The target is coenzyme PQQ synthesis protein D (PqqD) from Bacillales.

Target sequence: MSTVAEQFVQSKGSLASNMDGEKVMMRVETGKYYNLGAIGGRIWDLLEQPQTVNQLVEALTQEYEIGMDECTAQVESFLKQLQSEQLVEAV

Starting binder sequence: SEEEKEAVREAFVLRKIRTFYDYTKAHGLSAKPQGILAFEPKKDEELDRRMEEIDKEEEKVLEALN

Structure prediction before any mutation:
Amino acid sequence: MSTVAEQFVQSKGSLASNMDGEKVMMRVETGKYYNLGAIGGRIWDLLEQPQTVNQLVEALTQEYEIGMDECTAQVESFLKQLQSEQLVEAV
Amino acid sequence: SEEEKEAVREAFVLRKIRTFYDYTKAHGLSAKPQGILAFEPKKDEELDRRMEEIDKEEEKVLEALN
Repeated sequence: MSTVAEQFVQSKGSLASNMDGEKVMMRVETGKYYNLGAIGGRIWDLLEQPQTVNQLVEALTQEYEIGMDECTAQVESFLKQLQSEQLVEAV
Repeated sequence: SEEEKEAVREAFVLRKIRTFYDYTKAHGLSAKPQGILAFEPKKDEELDRRMEEIDKEEEKVLEALN
């Protein structure tokens, strides 16, 4: 969990493509493949620029029917997964 | 040129991403709404074989650029 103003951004070294509305990608250094799904793909796209958790949640709640608290929890969990795979980094 | 070779390498990465997607869909392996599907090729022998075939074709194309 970030404190105030922690931002996350895509790490370099992955190639991604949209396939039937899902984001699918490969981290070139490891040869691992990932399917982030539709909502995860949207989060990935937003992370082309540094974003805070609150910025991600605001964008997603405008686009999807989800409550603020549930969206925050899901965004935080997803970012931890991306960080553990070195797909995103804190700035 | 190295620029042409790099473009070839990227094209083949995208081809492998497509192969991964098609394979996981055919076997019912999709990301859940709140998670990601991470897949290491060595855990599935048939997918690994398909990736090796793509790698061999990439080698032929890169060799032709020399």

All complex structures were computed, and effects on binding were inferred from these models rather than measured.

The first variant combined I17Y, Y21Q, A31W and F39H. In the starting binder, Ile17 lay against the target's Leu15, Val24, Met25, Met26 and Tyr33, while Tyr21 hydrogen-bonded to target Asp20 and the Met19 backbone. Binder Ala31 touched target Asn35, and Phe39 paired its backbone with that of target Tyr33. The combination was predicted to be strongly deleterious. No reliable binding arrangement emerged, so the damage could not be traced to a particular swap.

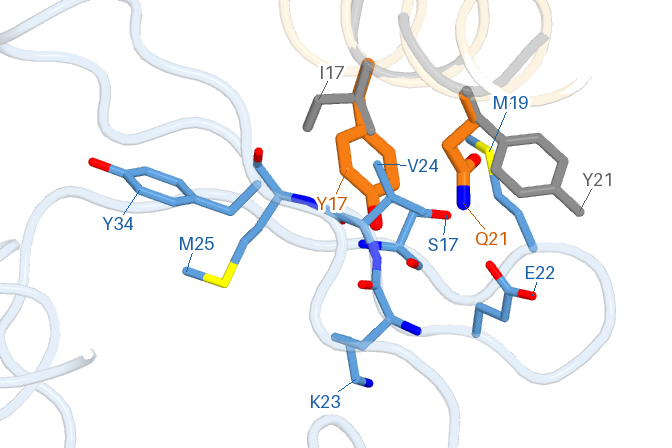
Swaps I17Y and Y21Q overlaid on the earlier pose, with old side chains in gray, new ones in orange, and target residues including Met19, Glu22 and Val24 in blue. Dashes in these pictures mark polar contacts in a single prediction; the discussion ignores those that don't recur across predictions.

I17F, G35L and P41M were next applied to the starting design. Besides the helical Ile17, they changed two binder loop residues: Gly35, which grazed target Leu36, Phe78 and Gln81, and Pro41, which rested on target Tyr33. The predicted effect was deleterious. Phe17 added target Ala16 and Ser17 to its contacts, Leu35 reached target Ile39 and Gln74, and Met41 only brushed Tyr33. The binder shifted and its Ile36 left target Phe78, suggesting that the added bulk fitted poorly.

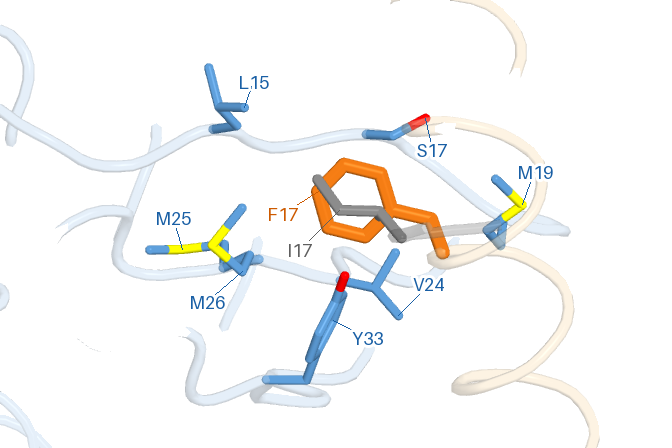
I17F among target Leu15, Val24, Met26 and Tyr33.

F39I alone altered the binder strand residue whose backbone bonded to target Tyr33. This swap was predicted to be neutral, and the starting design remained the running best. Ile39 lost the hydrogen bond but met target Gln81 and Glu85, which may have compensated.

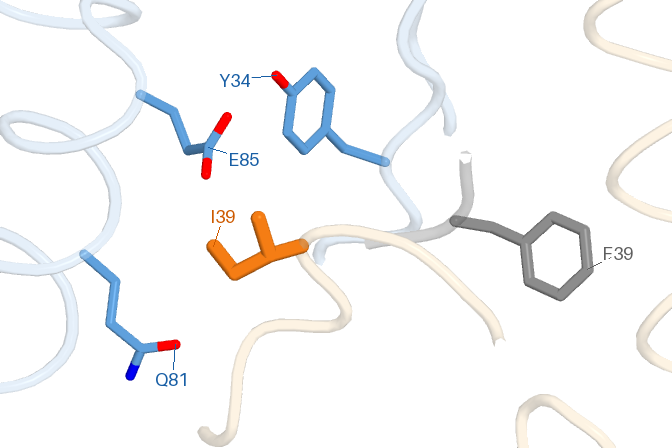
F39I near target Tyr34, Gln81 and Glu85, with the old binder overlaid on the new pose.

R18Q, L37S and P41D replaced binder residues touching target Met19, Asn35 and Tyr33, respectively. Together they were neutral in the prediction and were not retained. Gln18 still touched Met19, but Ser37 scarcely reached Asn35, Asp41 had no stable partner, and the strand's backbone bonds to target Asn35 and Tyr33 disappeared. The contacts did not explain why these losses were tolerated.

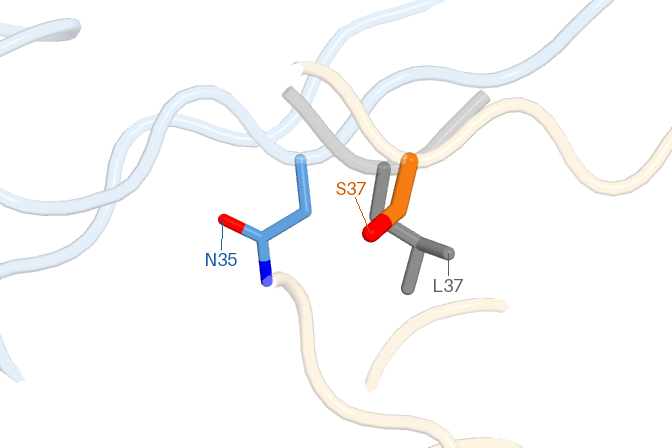
L37S beside target Asn35.

Another variant joined I17L, in the target's hydrophobic patch around Val24, with I36M and F39Y. Binder Ile36 had contacted target Leu36 and Phe78, and Phe39 had paired with target Tyr33. The set was predicted to be beneficial and became the running best. Leu17 exchanged target Leu15 for Ala16, Met36 spread across target Tyr34, Leu36, Gln81, Leu82 and Glu85, and Tyr39 lay against Tyr33 while keeping the backbone bond. Better packing from chemically similar side chains was a plausible cause, though no swap was isolated.

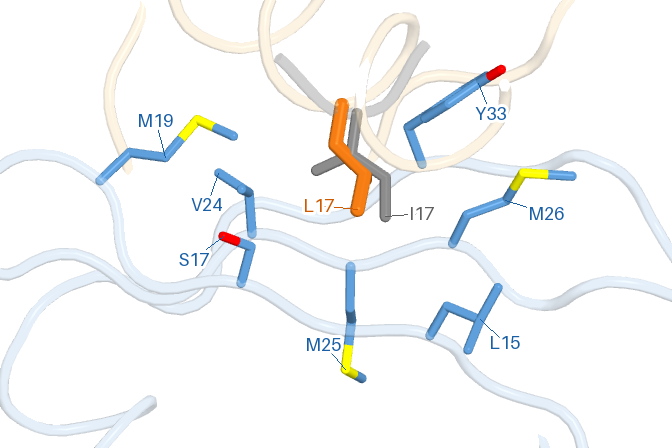
I17L surrounded by target Leu15, Val24, Met25, Met26 and Tyr33.

On this background came Y21L, A31L, L37R and Y39R. Binder Tyr21 had hydrogen-bonded to target Asp20, Ala31 had skimmed the target around Asn35, and Leu37 and Tyr39 had paired with the backbones of target Asn35 and Tyr33. A strongly deleterious effect was predicted. The binder could not be placed with confidence, perhaps because its helix and strand contacts were disturbed at once.

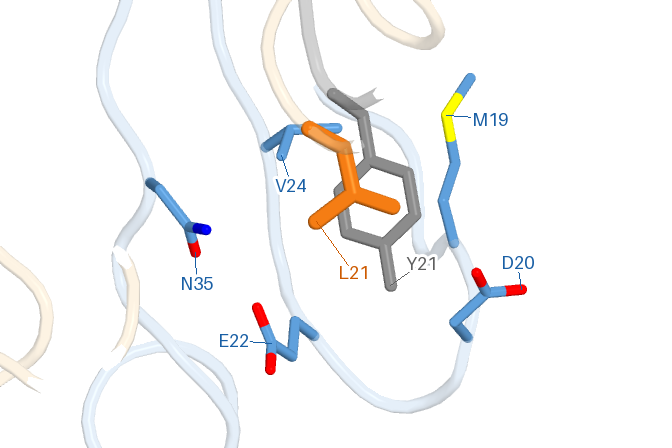
Y21L near target Met19, Asp20, Glu22 and Val24.

V13N put a polar amide in place of a binder valine that touched target Leu15 and Met26. The swap was predicted to be beneficial and was carried forward. Asn13 kept both neighbours, and binder Leu37 regained its packing against target Asn35. No new hydrogen bond appeared, so although the gain belonged to this swap, its chemical basis was unclear.

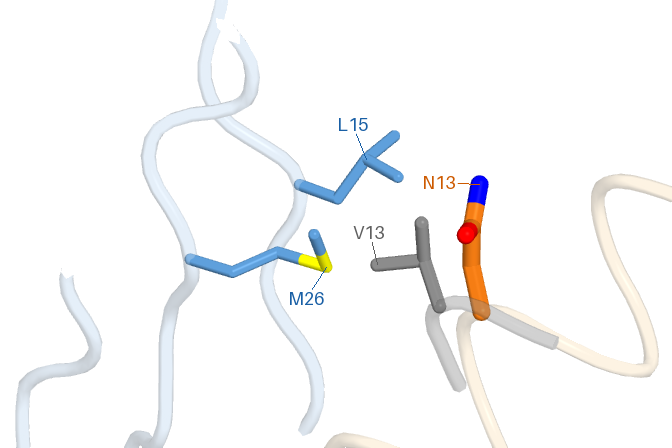
V13N next to target Leu15 and Met26.

E10M, F20V and M36K were then tested together. Binder Glu10 had no stable partner, whereas Phe20 covered target Val24, Tyr33, Tyr34 and Asn35, and Met36 sat among target Tyr34, Leu36, Phe78, Gln81 and Leu82. This variant was predicted to be deleterious. Met10 reached target Leu15, but Val20 kept only Tyr33, Lys36 disengaged, and binder Leu37 lost its hold on Asn35. Shrinking an aromatic residue and placing a charge at a largely nonpolar site could both have contributed.

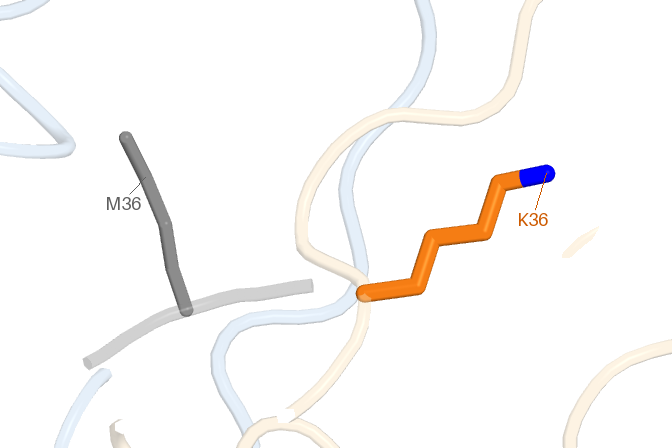
M36K, with the old binder overlaid on the new pose and no target residue near enough to draw.

R18M, L37K, Y39I and E40D changed the binder residues facing target Met19, Asn35, Tyr33 and Lys32, respectively. Their joint predicted effect was deleterious. Each new residue kept its partner and both backbone bonds survived, although Lys37 no longer packed against Asn35. So small a change in contacts offered little explanation.

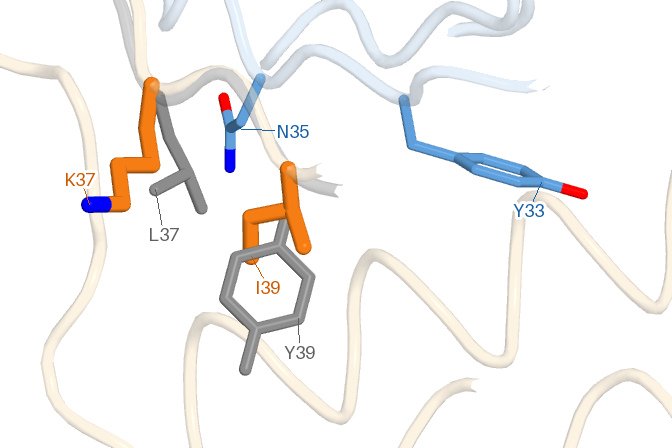
L37K and Y39I opposite target Asn35 and Tyr33.

The single swap E10Y placed an aromatic ring at a binder helix position that had no persistent target contact. It was predicted to be deleterious. Tyr10 and binder Leu17 both gained contact with target Leu15, but binder Pro41 moved from target Tyr33 to Gly31 and Lys32, and Leu37 lost its packing on target Asn35. The new contact may have come at the expense of the fit elsewhere.

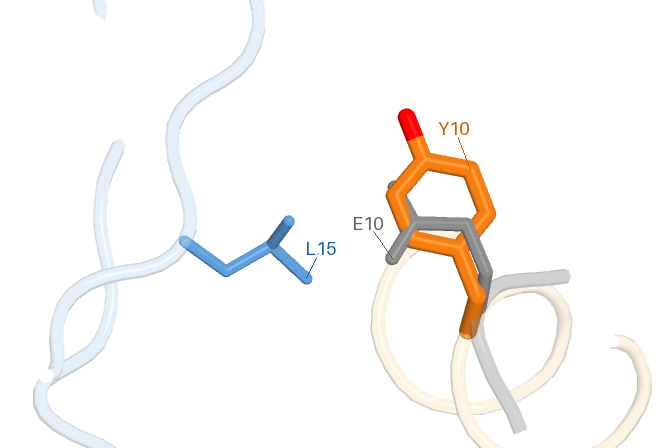
E10Y beside target Leu15.

F20R, A38F and P41D altered the binder's broadly packed Phe20, its Ala38 against target Tyr34, and its Pro41 against target Tyr33. The prediction was strongly deleterious. Arg20 retained only Tyr33, Phe38 touched target Tyr34 and Glu85, and Asp41 made no lasting contact. The binder also shifted, breaking the backbone bond from its Tyr39 to Tyr33. Since P41D had appeared in a neutral variant, the other two swaps were the likelier causes.

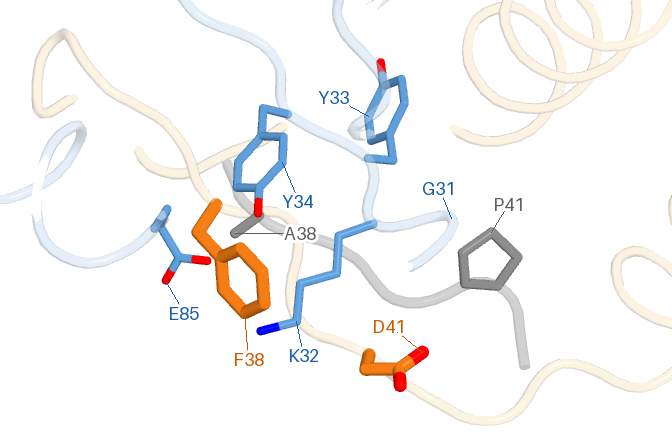
A38F and P41D with target Lys32, Tyr33, Tyr34 and Glu85.

The next variant carried E10F, Y21M and A38S. In the running best, Glu10 was unengaged, Tyr21 lay on target Met19 and Val24 and bonded to Asp20, and Ala38 met target Tyr34. These swaps were predicted to be highly deleterious. Phe10 touched target Leu15, Met21 occupied the tyrosine's site without its hydrogen bond, and Ser38 lost Tyr34. Packing alone may have been insufficient at position 21, although the accompanying swaps could also have been responsible.

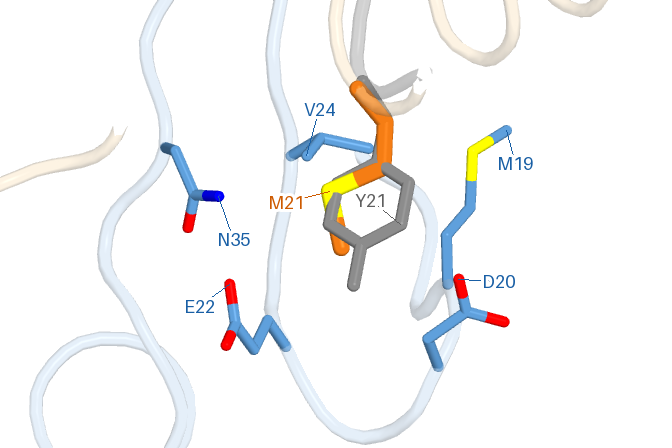
Y21M among target Met19, Asp20, Glu22 and Val24.

Y21L, A38W and Y39W again changed the binder's partners for target Asp20 and Tyr34, along with the strand residue paired with target Tyr33. A large deleterious effect was predicted. Leu21 could not supply the side-chain hydrogen bond, Trp38 stayed on Tyr34, and Trp39 made only glancing contact. The pose moved, drawing binder Met36 off target Leu36 and Phe78 and bringing binder Asp22 near the like-charged Asp20. Crowding along the strand may have compounded the loss of the hydroxyl.

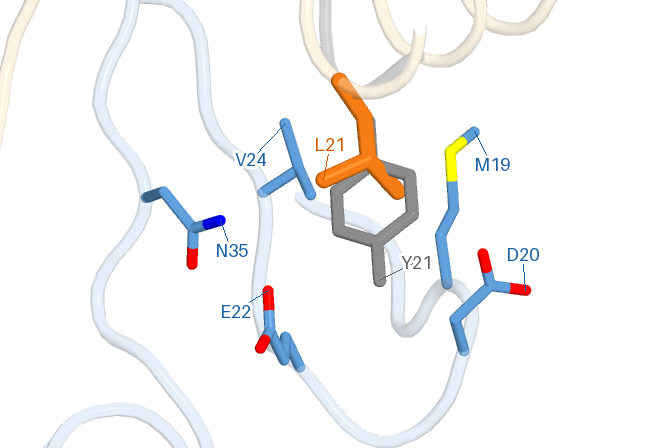
Y21L facing target Met19, Asp20 and Val24.

L17F, F20M and L37Y were introduced together. Binder Leu17 had contacted target Ala16, Val24, Met25, Met26 and Tyr33, Phe20 had covered the adjoining surface, and Leu37 had lain against target Asn35. The variant was predicted to be markedly deleterious. Phe17 gained target Leu15 and Ser17 but lost Tyr33, while Met20 kept the former contacts and Tyr37 kept only the backbone bond. The ring may have been too bulky at position 17 and missed at position 20.

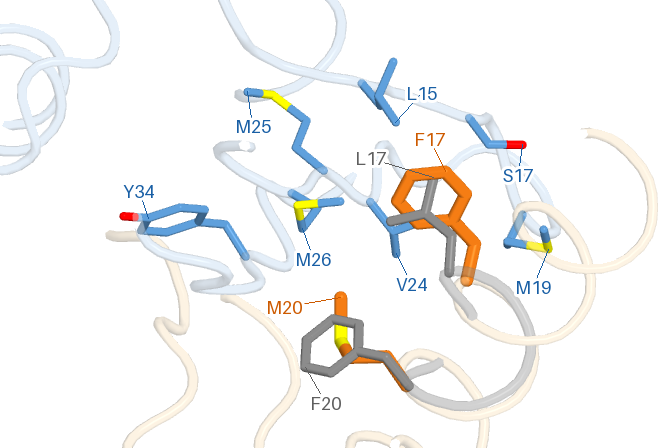
L17F and F20M with target Leu15, Val24, Met26 and Tyr34.

A26E added a charge at a binder helix position without a stable target contact. Its predicted effect was neutral, leaving the running best unchanged. Glu26 likewise found no partner, which probably explained the indifference, though binder Phe20 lost contact with target Asn35.

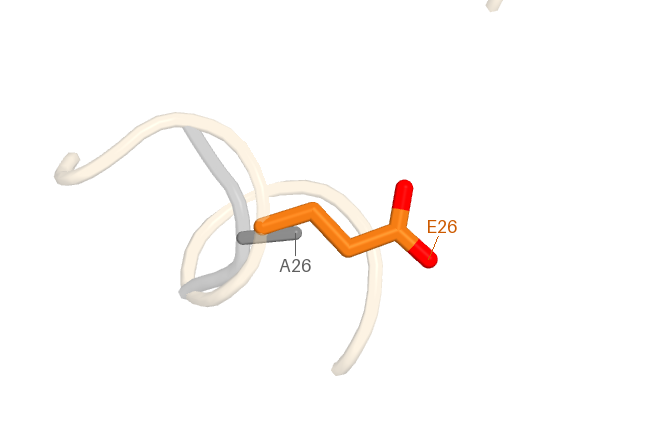
A26E, with no target residue close enough to show.

K16R, R18A, E40K and M51V replaced binder Lys16 and Met51, both against target Tyr33, Arg18 against target Met19, and Glu40 against target Lys32. The group was predicted to be strongly deleterious. Arg16 and Ala18 kept their partners, but Val51 hardly reached Tyr33 and Lys40 disengaged. Repulsion from Lys32 and thinner packing around Tyr33 were plausible contributors.

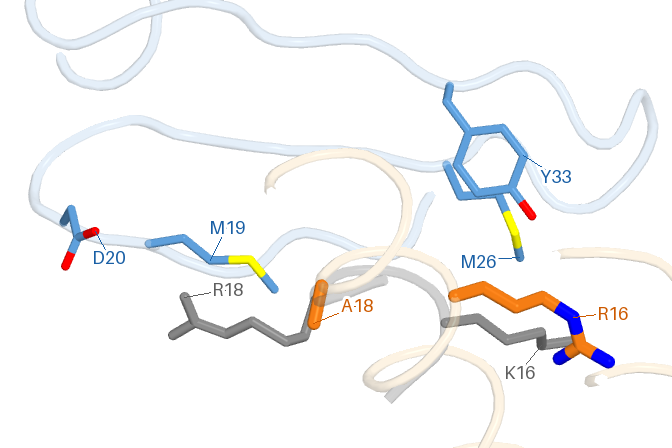
R18A and K16R near target Met19, Asp20, Met26 and Tyr33.

L17F was also combined with A38S and Y39A, changing the binder leucine in the hydrophobic patch and the strand residues opposite target Tyr34 and Tyr33. The predicted outcome was severely deleterious. Phe17 extended to target Leu15 and Ser17, Ser38 made only faint contact, and Ala39 lost the backbone pairing. Binder Tyr21 also lost its bond to target Asp20, suggesting a disturbance that spread beyond the swapped positions.

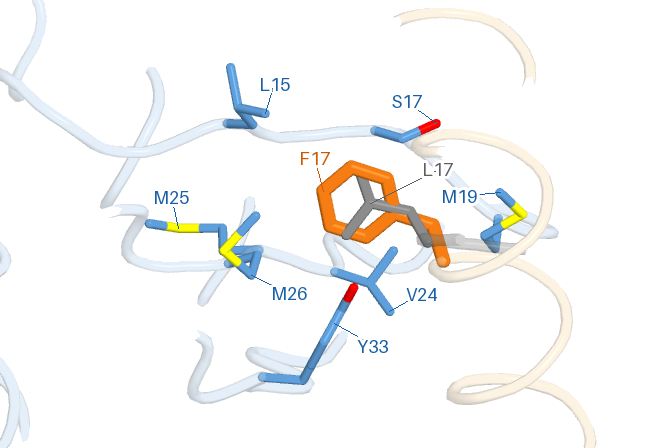
L17F against target Leu15, Ser17, Val24, Met26 and Tyr33.

A7K, F20W, M36I and E52K made up a further variant. Binder Ala7 and Glu52 had no stable target contacts, Phe20 covered target Val24 and Tyr33 through Asn35, and Met36 occupied the site around target Leu36 and Phe78. The combination was predicted to be beneficial and became the running best. Trp20 lay along Tyr33, Tyr34 and Asn35, while Ile36 kept Leu36, Phe78 and a backbone hydrogen bond to target Gln81. Target Met19 gained packing from binder Leu17 and a bond to its backbone from binder Tyr21. Neither lysine engaged the target, which pointed to positions 20 and 36 without establishing the cause.

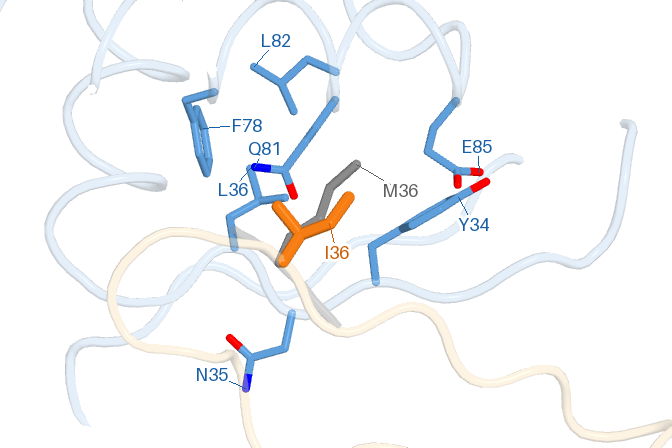
M36I among target Tyr34, Leu36, Phe78, Gln81 and Leu82.

This variant was the best overall, with a confidently modelled interface and far better predicted binding than the start, from which it differed by A7K, V13N, I17L, F20W, F39Y and E52K.

Final binder sequence: SEEEKEKVREAFNLRKLRTWYDYTKAHGLSAKPQGILAYEPKKDEELDRRMKEIDKEEEKVLEALN

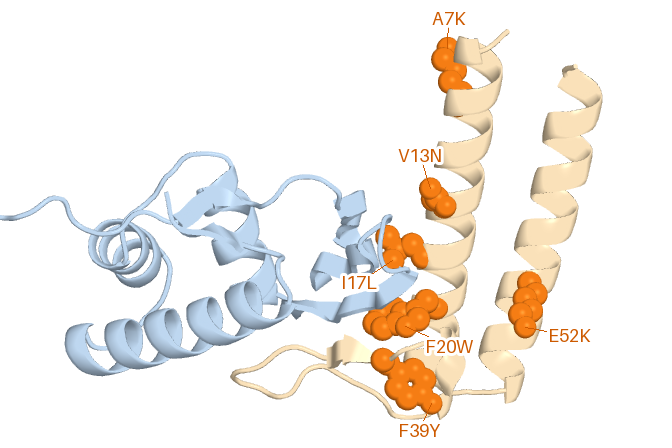
The final complex, with the target in pale blue, the binder in pale orange, and side chains that differ from the start as orange spheres.

The predictions favored a binder whose helix positions 17, 20 and 21 carried the interface, although most evidence came from combined swaps. Position 17 suited an aliphatic residue such as leucine against target Val24, Met25 and Tyr33. Position 20 suited a large aromatic over target Tyr33 through Asn35. Position 21 suited tyrosine, which in the final model both packed against the target and hydrogen-bonded to its Met19, Asp20 and Glu22. Asparagine was preferred to valine at position 13. Beyond the helix, the models favored isoleucine or methionine at binder position 36 against target Leu36 and Phe78, and a strand of Leu37, Ala38 and Tyr39 paired with the target backbone, though losing that pairing was sometimes tolerated.

The changes to avoid, by the same predictions, were aromatic residues at binder position 17, nonaromatic ones at 20, any tested replacement of Tyr21 or Ala38, lysine at 36 or 40, and large hydrophobic residues at 10. Additional contacts did not in themselves improve predicted binding, and they were often accompanied by losses elsewhere in the interface.